The surface covered by the binder lay mostly on helices near the C-terminal end of the target, a cyclic nucleotide-binding domain-containing protein from Flavobacteriaceae. The binder, a 93-residue miniprotein, laid the face of its β-sheet across them. All structures and changes in binding described here were computed from predicted interfaces, and none was measured.

Target sequence: MQKLREFFKQSGELSEENLDLLLSSCAPKTLPKGQVLLQTNDWVNSIYFIESGFLHYYTNMQDGTRVTLKVVSPNYFWTMLDEFFNQKQTLDTCVALTDVHYCEIKRQDYNQLKSINTTIANFMHSITEQILSNKVKEENDKSKMSVEEKYLDLLEHNPQMVQVVPVGILASYIGTSRETLHRIRRKLSSV

Starting binder: MSEKKKERLFIFVDIEDGKIIIEGLKFKAKVESSSSDKINVFVKINGNDGKVSEEEVREAIEKTIKEHGIKDYTLTITRLDEDPLKKESEEEQ

The two are predicted to dock like this:
């Protein structure tokens, strides 16, 4: 939980007492590569902080096609927002692409933390605001950026994703085909 | 300058039918302030057909690094044997 402690210190002016309360509500867990975090018909009862590793969040279309909704990266909080806040079952799947180390805050603990004091409540709201802000940014980038621009952005800002995620999933994430991504890669190569 | 950019090299190695297809992509990226001054070289190896030796792959990577004029670097290598979506596109036919 060292990365989570750093995240909490960085995100606000928390006293050591408030930091200890937050950390006491976070459960560290591991998920081996290929294992499922959440699958269709699961209740989404937690928010997650990914300390290391990557997750594939996707849905299956009726024709059997997988559509990548997100490649979940480390060092951020993430959850399925609608399902978490509205206490719904998910129609989607989230699976480990690598070994994953994460911390989890259950809904009961999330709600209890919000009731302790105004400082902790504001911090808990900021976590969910960050998850929403990241989702909005990703949707805007999909609308405003070319596939080539999205790929270059990943190479610059998330090189580990490019390195560890299979090219088919990466292509699906940025909204293109494997073939187009290979063509972009060849175009960008100078040798 | 208020920020610095540092060169990175991605090397993509595809192994298919006893052949090595290798591509280098060099670009400038913003770096963390506590990072080494060394250029980061990231190598992603896709495939394993049993016909290409590890030495051949290593030599191809070293040649590509040299062709980009890089002498002092960190090296991170990831090997992927299978892409779940690649099999659906009939790559094995």
């Amino acid at each position: 939980m060292q990365k989570l402690r750093e995240f909490f210190k960085q995100s606000g002016e928390l006293s050591e007492e408030n930091l200890d309360l937050l950390l006491s509500s976070c459960a560290p867990k591991t998920l081996p590569k290929g294992q499922v975090l959440l699958q269709t018909n699961d209740w989404v009862n937690s928010i997650y902080f990914i300390e290391s590793g990557f997750l594939h969040y996707y849905t299956n279309m009726q024709d059997g096609t997988r559509v990548t909704l997100k490649v979940v990266s480390p060092n951020y909080f993430w959850t399925m927002l609608d399902e978490f806040f509205n206490q719904k079952q998910t129609l989607d799947t989230c699976v480990a692409l690598t070994d994953v180390h994460y911390c989890e805050i259950k809904r009961q603990d999330y709600n209890q933390l919000k009731s302790i004091n105004t400082t902790i409540a504001n911090f808990m709201h900021s976590i969910t605001e960050q998850i929403l802000s990241n989702k909005v940014k990703e949707e805007n980038d999909k609308s405003k950026m070319s596939v080539e621009e999205k790929y270059l952005d990943l190479l610059e800002h998330n090189p580990q994703m490019v390195q560890v995620v299979p090219v088919g999933i990466l292509a699906s994430y940025i909204g293109t085909s494997r073939e187009t991504l290979h063509r972009i890669r060849r175009k960008l190569s100078s040798v | 300058m208020s920020e610095k950019k540092k060169e990175r090299l991605f090397i993509f190695v595809d192994i298919e039918d006893g052949k090595i297809i290798i591509e280098g992509l060099k670009f400038k990226a913003k770096v963390e302030s506590s990072s080494s001054d060394k250029i980061n070289v990231f190598v992603k190896i896709n495939g394993n057909d049993g016909k290409v030796s590890e030495e051949e792959v290593r030599e191809a990577i070293e040649k590509t690094i040299k062709e980009h004029g890089i002498k002092d670097y960190t090296l991170t290598i990831t090997r992927l044997d299978e892409d779940p979506l690649k099999k659906e596109s009939e790559e094995e036919q």

Every substitution was made in the binder, and each mutant was compared with the baseline, the best design up to that point.

The first mutant combined Leu80→Phe and Leu85→Glu. Leu80, in a loop, had grazed target Val164, Val165 and Pro166, while the helical Leu85 had rested on target Gly168 and Ile169. Predicted binding was weaker, and the pair was dropped. No reliable pose emerged, though a charge may have suited that nonpolar patch poorly.

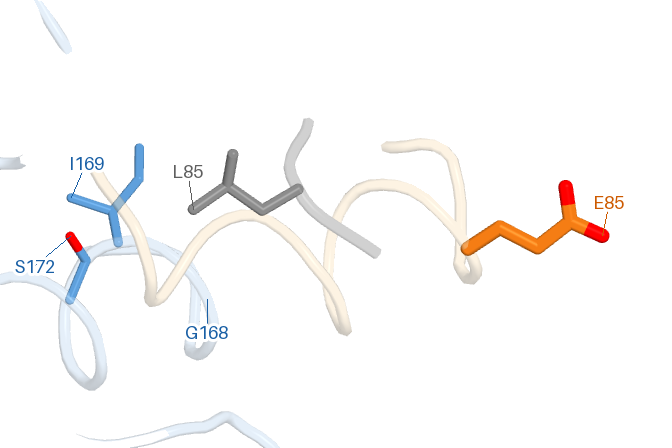
Leu85→Glu overlaid on the baseline pose near target Gly168, Ile169 and Ser172, with the old side chain gray, the new one orange and target residues blue. Here and below, any dashes link polar atoms that lie close in one sampled model; the text goes by what most predictions agree on, which may be fewer bonds.

Next came Asp14→Ser and Leu25→Tyr. Asp14, on strand 1, had formed a salt bridge with target Arg185, and Leu25, on strand 2, had touched target Leu188. The combination was computed to be unfavorable and was set aside. With the pose uncertain, the lost charge and the added bulk were both possible causes.

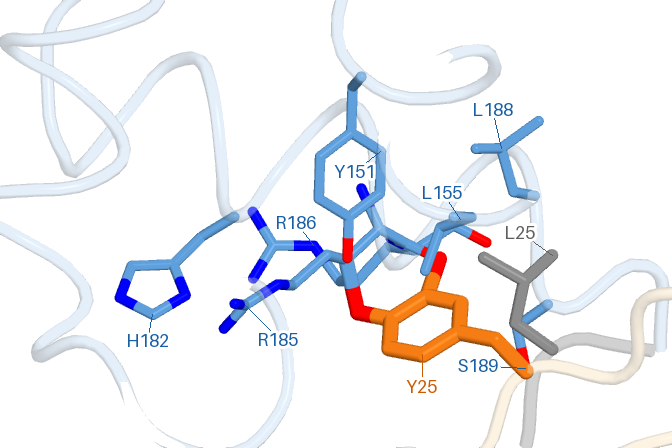
Leu25→Tyr among target Leu155, Arg185, Leu188 and Ser189.

Phe42→Tyr added a hydroxyl to a strand 3 ring that had lain against target Pro159 and Gln163. The modelled interaction got weaker, so phenylalanine stayed. The complex could not be placed confidently; perhaps the site did not accommodate the longer side chain.

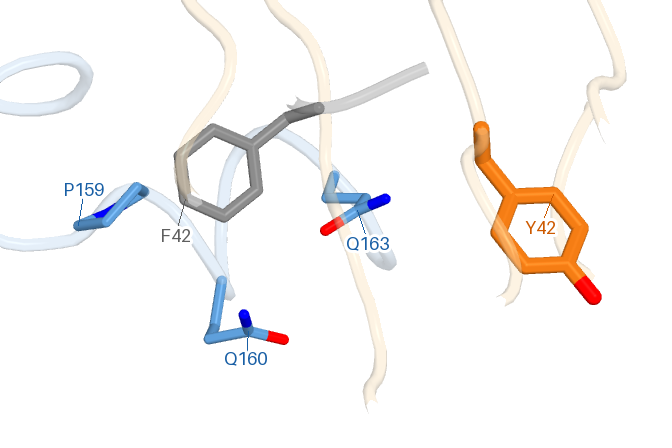
Phe42→Tyr overlaid on the baseline pose beside target Pro159, Gln160 and Gln163.

Leu25→Ile moved the branch point of the side chain that had touched target Leu188. This was predicted to boost binding greatly, and it became the baseline. Ile25 reached target Leu155, Arg185 and Ser189 as well as Leu188, and binder Phe10 picked up target Gln163, although binder Gly24 lost a backbone hydrogen bond and Arg8 some packing. Isoleucine probably fitted the space between the helices better, and β-branched residues also sit well in strands.

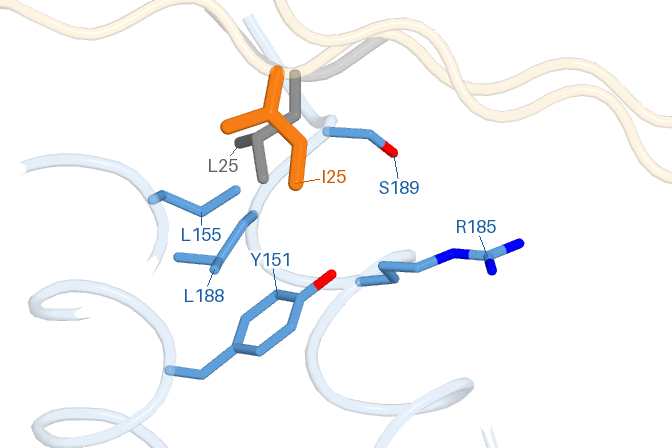
Leu25→Ile among target Tyr151, Leu155, Arg185, Leu188 and Ser189.

Phe42→Leu removed the ring from target Pro159 and Gln163. It was predicted to be tolerated, without a gain, and was not adopted. Leucine touched the same residues, suggesting that aromaticity was unnecessary here.

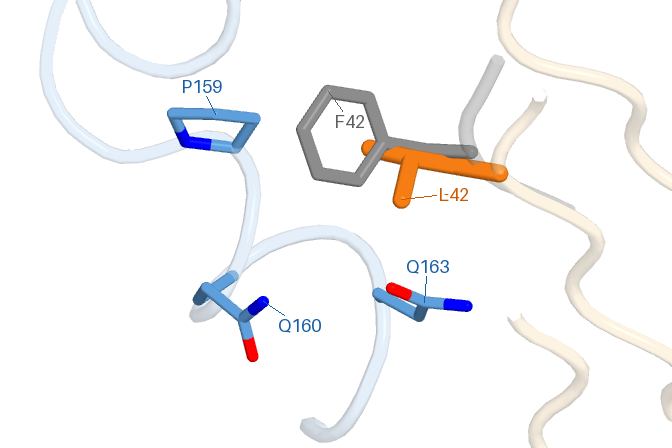
Phe42→Leu beside target Pro159, Gln160 and Gln163.

Phe12→His came with Phe27→Pro. Phe12, on strand 1, had covered target Val162 and Arg185, and Phe27, on strand 2, had covered target Leu155 and Glu156. Predicted binding was much weaker, and both were discarded. There was no dependable pose to inspect, but histidine is more polar than phenylalanine, and proline can disrupt a strand by removing a backbone hydrogen-bond donor.

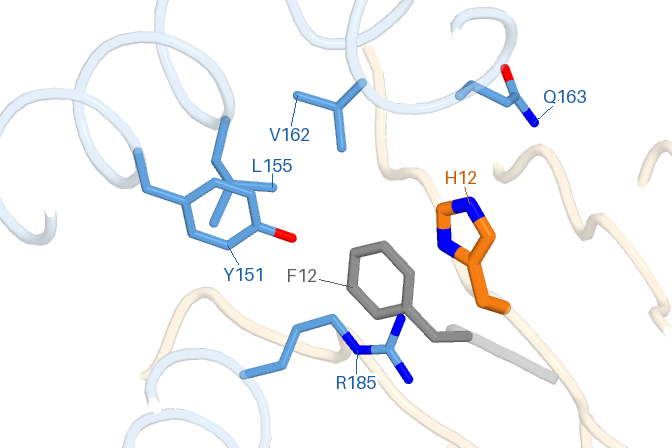
Phe12→His overlaid on the baseline pose near target Leu155, Val162 and Arg185.

Another mutant paired Phe10→Ile with Phe42→His. Phe10, on strand 1, had spanned target Leu155, Pro159, Val162 and Gln163, sharing the proline and glutamine with binder Phe42. The pair was computed to be strongly unfavorable and was rejected. Its pose was unresolved. Since leucine had served at position 42, losing the broad Phe10 ring was a plausible cause, though histidine could not be excluded.

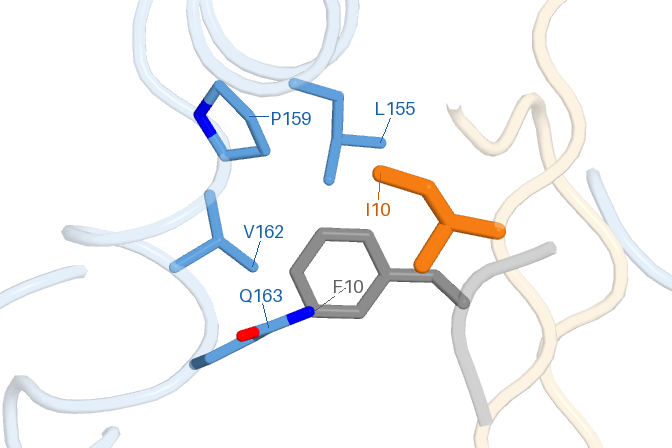
Phe10→Ile against target Leu155, Pro159, Val162 and Gln163.

Phe42→Tyr then returned on the Ile25 baseline, again replacing the ring on target Pro159 and Gln163. The modelled interaction got far weaker, and the baseline stood. Once more no pose was trustworthy, but the repeat pointed to the added hydroxyl as a liability.

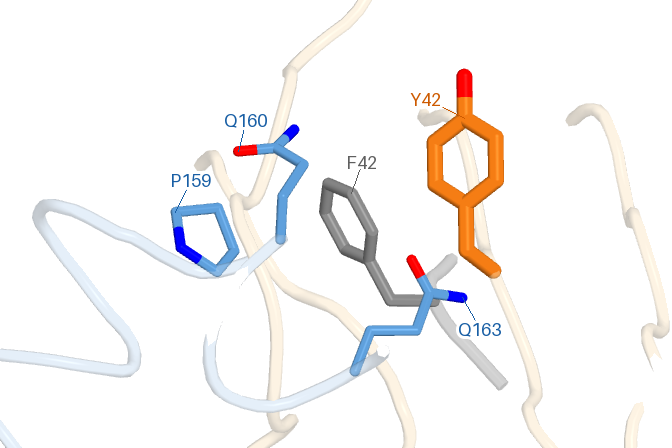
Phe42→Tyr overlaid on the Ile25 baseline pose beside target Pro159, Gln160 and Gln163.

Gly24→Pro was joined by Thr76→Ser. Gly24, on strand 2, had only brushed target Ser189, while Thr76, on strand 4, had leaned on target Gln163 and bonded to it through the backbone. Together they were predicted to be advantageous, and both were carried forward. Pro24 made backbone hydrogen bonds to target Ser189 and Ser190 and touched Val191, although binder Ile25 lost Ser189. Ser76 traded packing for an additional hydrogen bond to target Gln163. Either site could have supplied the gain.

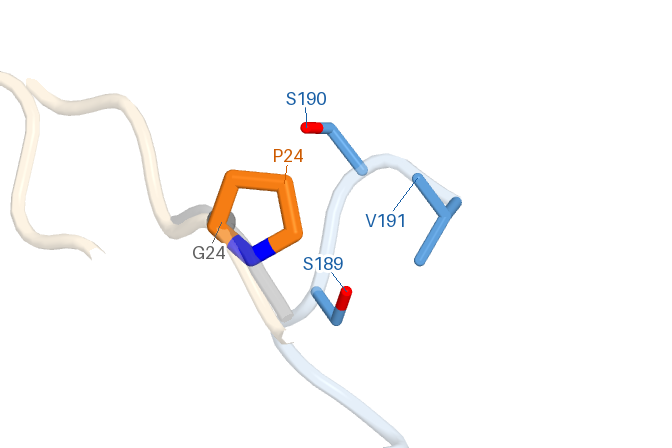
Gly24→Pro beside target Ser189, Ser190 and Val191.

Phe12→Ile and Lys44→Val followed. Phe12 had rested on target Val162 and Arg185, and Lys44, on strand 3, had hydrogen-bonded to the backbone of target Val162 and Val165 while touching Gln163. The pair was predicted to diminish binding and was not kept. Ile12 retained only target Arg185, Val44 only target Gln163, and the salt bridges from binder Asp14 and Glu23 to that arginine vanished. Valine's side chain cannot donate hydrogen bonds, which probably compounded the loss of the ring.

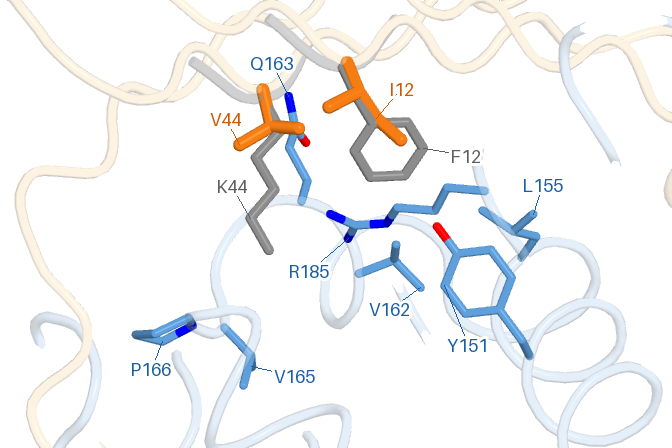
Lys44→Val and Phe12→Ile around target Val162, Gln163, Val165 and Arg185.

Phe12→Asp was tried with Pro84→Asn, altering the ring on target Val162 and Arg185 and a helical proline on target Pro166 and Ile169. This was predicted to be severely damaging and was abandoned. No convincing pose was found, but both substitutions put polar groups where nonpolar ones had packed, a likely cost even with an arginine near the aspartate.

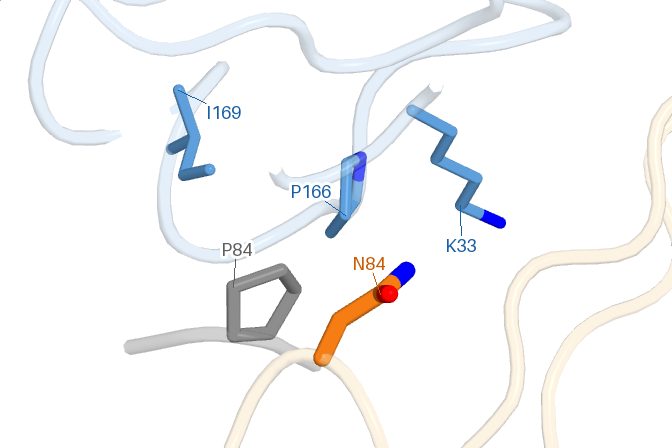
Pro84→Asn overlaid on the baseline pose near target Lys33, Pro166 and Ile169.

Then came Pro24→Ala, Lys44→Gln and Lys86→Glu. Pro24 had held the target's Ser189 to Val191 tail, Lys44 had bonded to the target backbone at Val162 and Val165, and the helical Lys86 had lain against target Arg178. Predicted binding was stronger, and all three entered the baseline. Ala24 kept backbone bonds to both target serines, Gln44 added one to the backbone of target Gln163, and binder Thr78 gained a hydrogen bond to that glutamine. Glu86 made no lasting contact but may have relieved repulsion from the arginine. The individual contributions remained unknown.

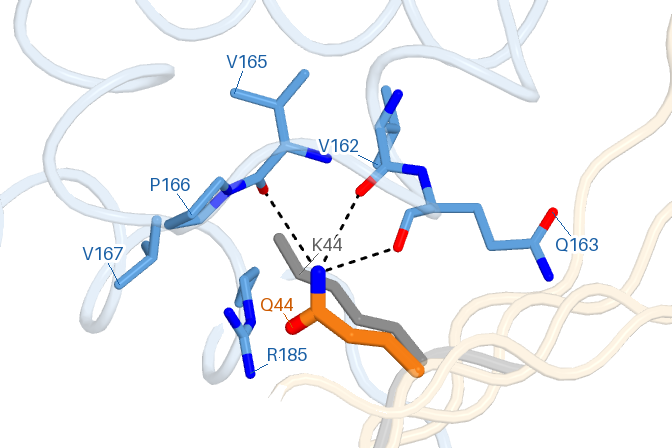
Lys44→Gln beside target Val162, Gln163 and Val165.

Ile21→Glu, Lys28→Pro and Thr78→Ala made up another mutant. The first two positions, on strand 2, had no steady target contact, while Thr78, on strand 4, had hydrogen-bonded to target Gln163 and packed against it and Val164. The modelled interaction was about unchanged, and the baseline stayed. Ala78 kept the packing and the other two remained out of contact, so the threonine's hydrogen bond looked dispensable.

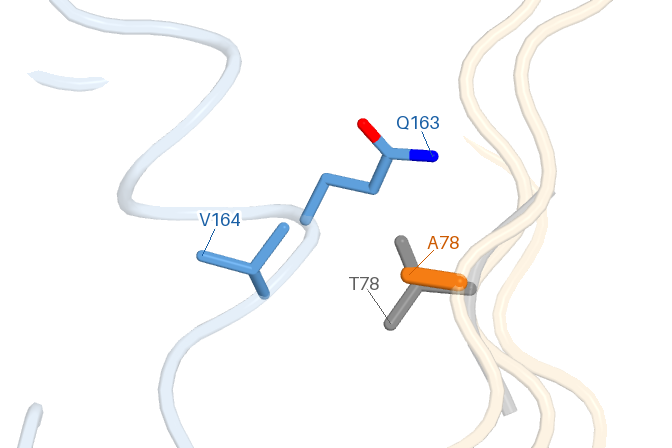
Thr78→Ala beside target Gln163 and Val164.

Arg8→Lys, Asp14→Thr and Phe42→Asp arrived together. Arg8, on strand 1, had bonded to the backbone of target Leu155 and Glu156, Asp14 had paired with target Arg185, and Phe42 had covered target Pro159 and Gln163. The set was predicted to be tolerated but was not taken up. Lys8 merely skimmed target Pro159, Asp42 kept only target Gln163, and both salt bridges to target Arg185 disappeared. A new bridge from binder Lys5 to target Glu156 may have offset some of these losses.

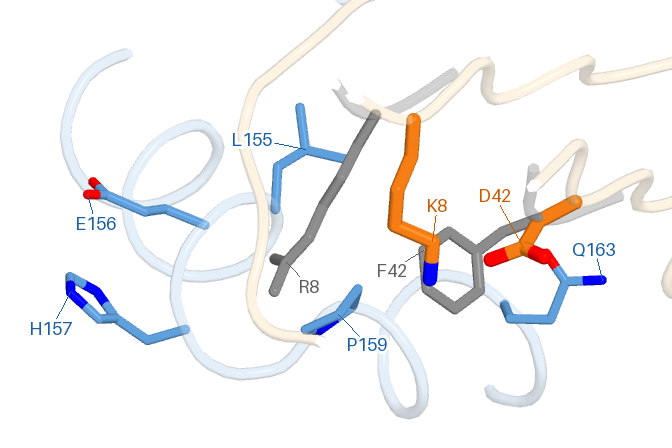
Phe42→Asp and Arg8→Lys near target Leu155, Glu156, Pro159 and Gln163.

Lys19→Glu and Lys30→Leu replaced two lysines on strand 2. Lys19 had no stable contact, and Lys30 had bonded through its backbone to target Glu156. The pair was computed to be favorable and became the baseline. Leu30 kept that bond and Glu19 stayed clear of the target, so the contacts did not explain the gain.

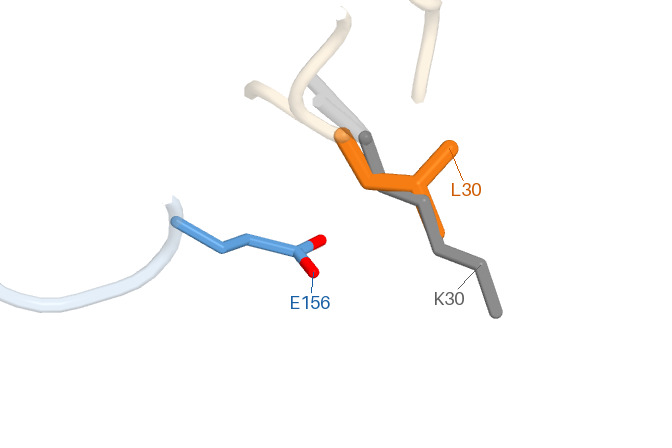
Lys30→Leu beside target Glu156.

Arg8→Tyr was combined with Gln44→Asn. Arg8 had bonded to the backbone of target Leu155 and Glu156 and touched Pro159, while Gln44 had bonded to the backbone of target Gln163 and Val165. The modelled interaction got weaker, and neither was retained. Tyr8 had no persistent contact, the shorter Asn44 reached target Val162 and Gln163 but missed Val165, and binder Leu30 lost its backbone bond. Losing these anchors probably outweighed some new packing elsewhere.

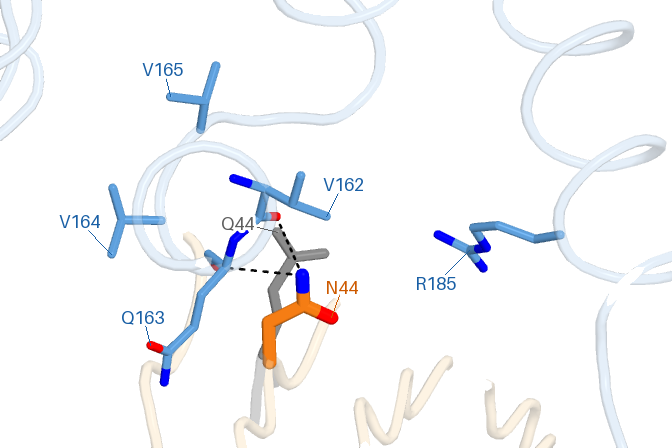
Gln44→Asn beside target Val162, Gln163, Val164 and Val165.

The best design overall therefore carried Lys19→Glu, Gly24→Ala, Leu25→Ile, Lys30→Leu, Lys44→Gln, Thr76→Ser and Lys86→Glu. Its predicted binding was much stronger than that of the starting binder, and its interface was modelled with confidence.

Final binder: MSEKKKERLFIFVDIEDGEIIIEAIKFKALVESSSSDKINVFVQINGNDGKVSEEEVREAIEKTIKEHGIKDYTLSITRLDEDPLEKESEEEQ

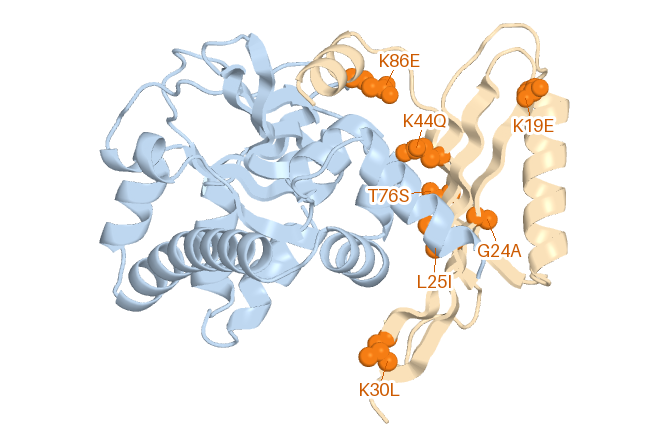
The final complex, with the target pale blue, the binder pale orange and the side chains that differ from the start as orange spheres.

For this target, the predictions favored a nonpolar sheet face, with binder Phe10, Phe12 and Phe27 covering target Leu155, Pro159 and Val162, and Ile25 set against target Arg185 and Leu188. Isoleucine there was the only gain traced to a single substitution. Around that core they favored hydrogen bonding: binder Gln44 to the target backbone at Gln163 and Val165, Ser76 to target Gln163, and Arg8 to the target backbone at Leu155 and Glu156. Binder Asp14 and Glu23 complemented target Arg185, although those bridges and the Arg8 bonds could be lost together with little predicted effect. Position 42 accepted phenylalanine or leucine, and even aspartate alongside other substitutions. The predictions argued against tyrosine there and, less certainly because those substitutions came in pairs, against replacing the three core phenylalanines or shortening residue 44 to valine or asparagine.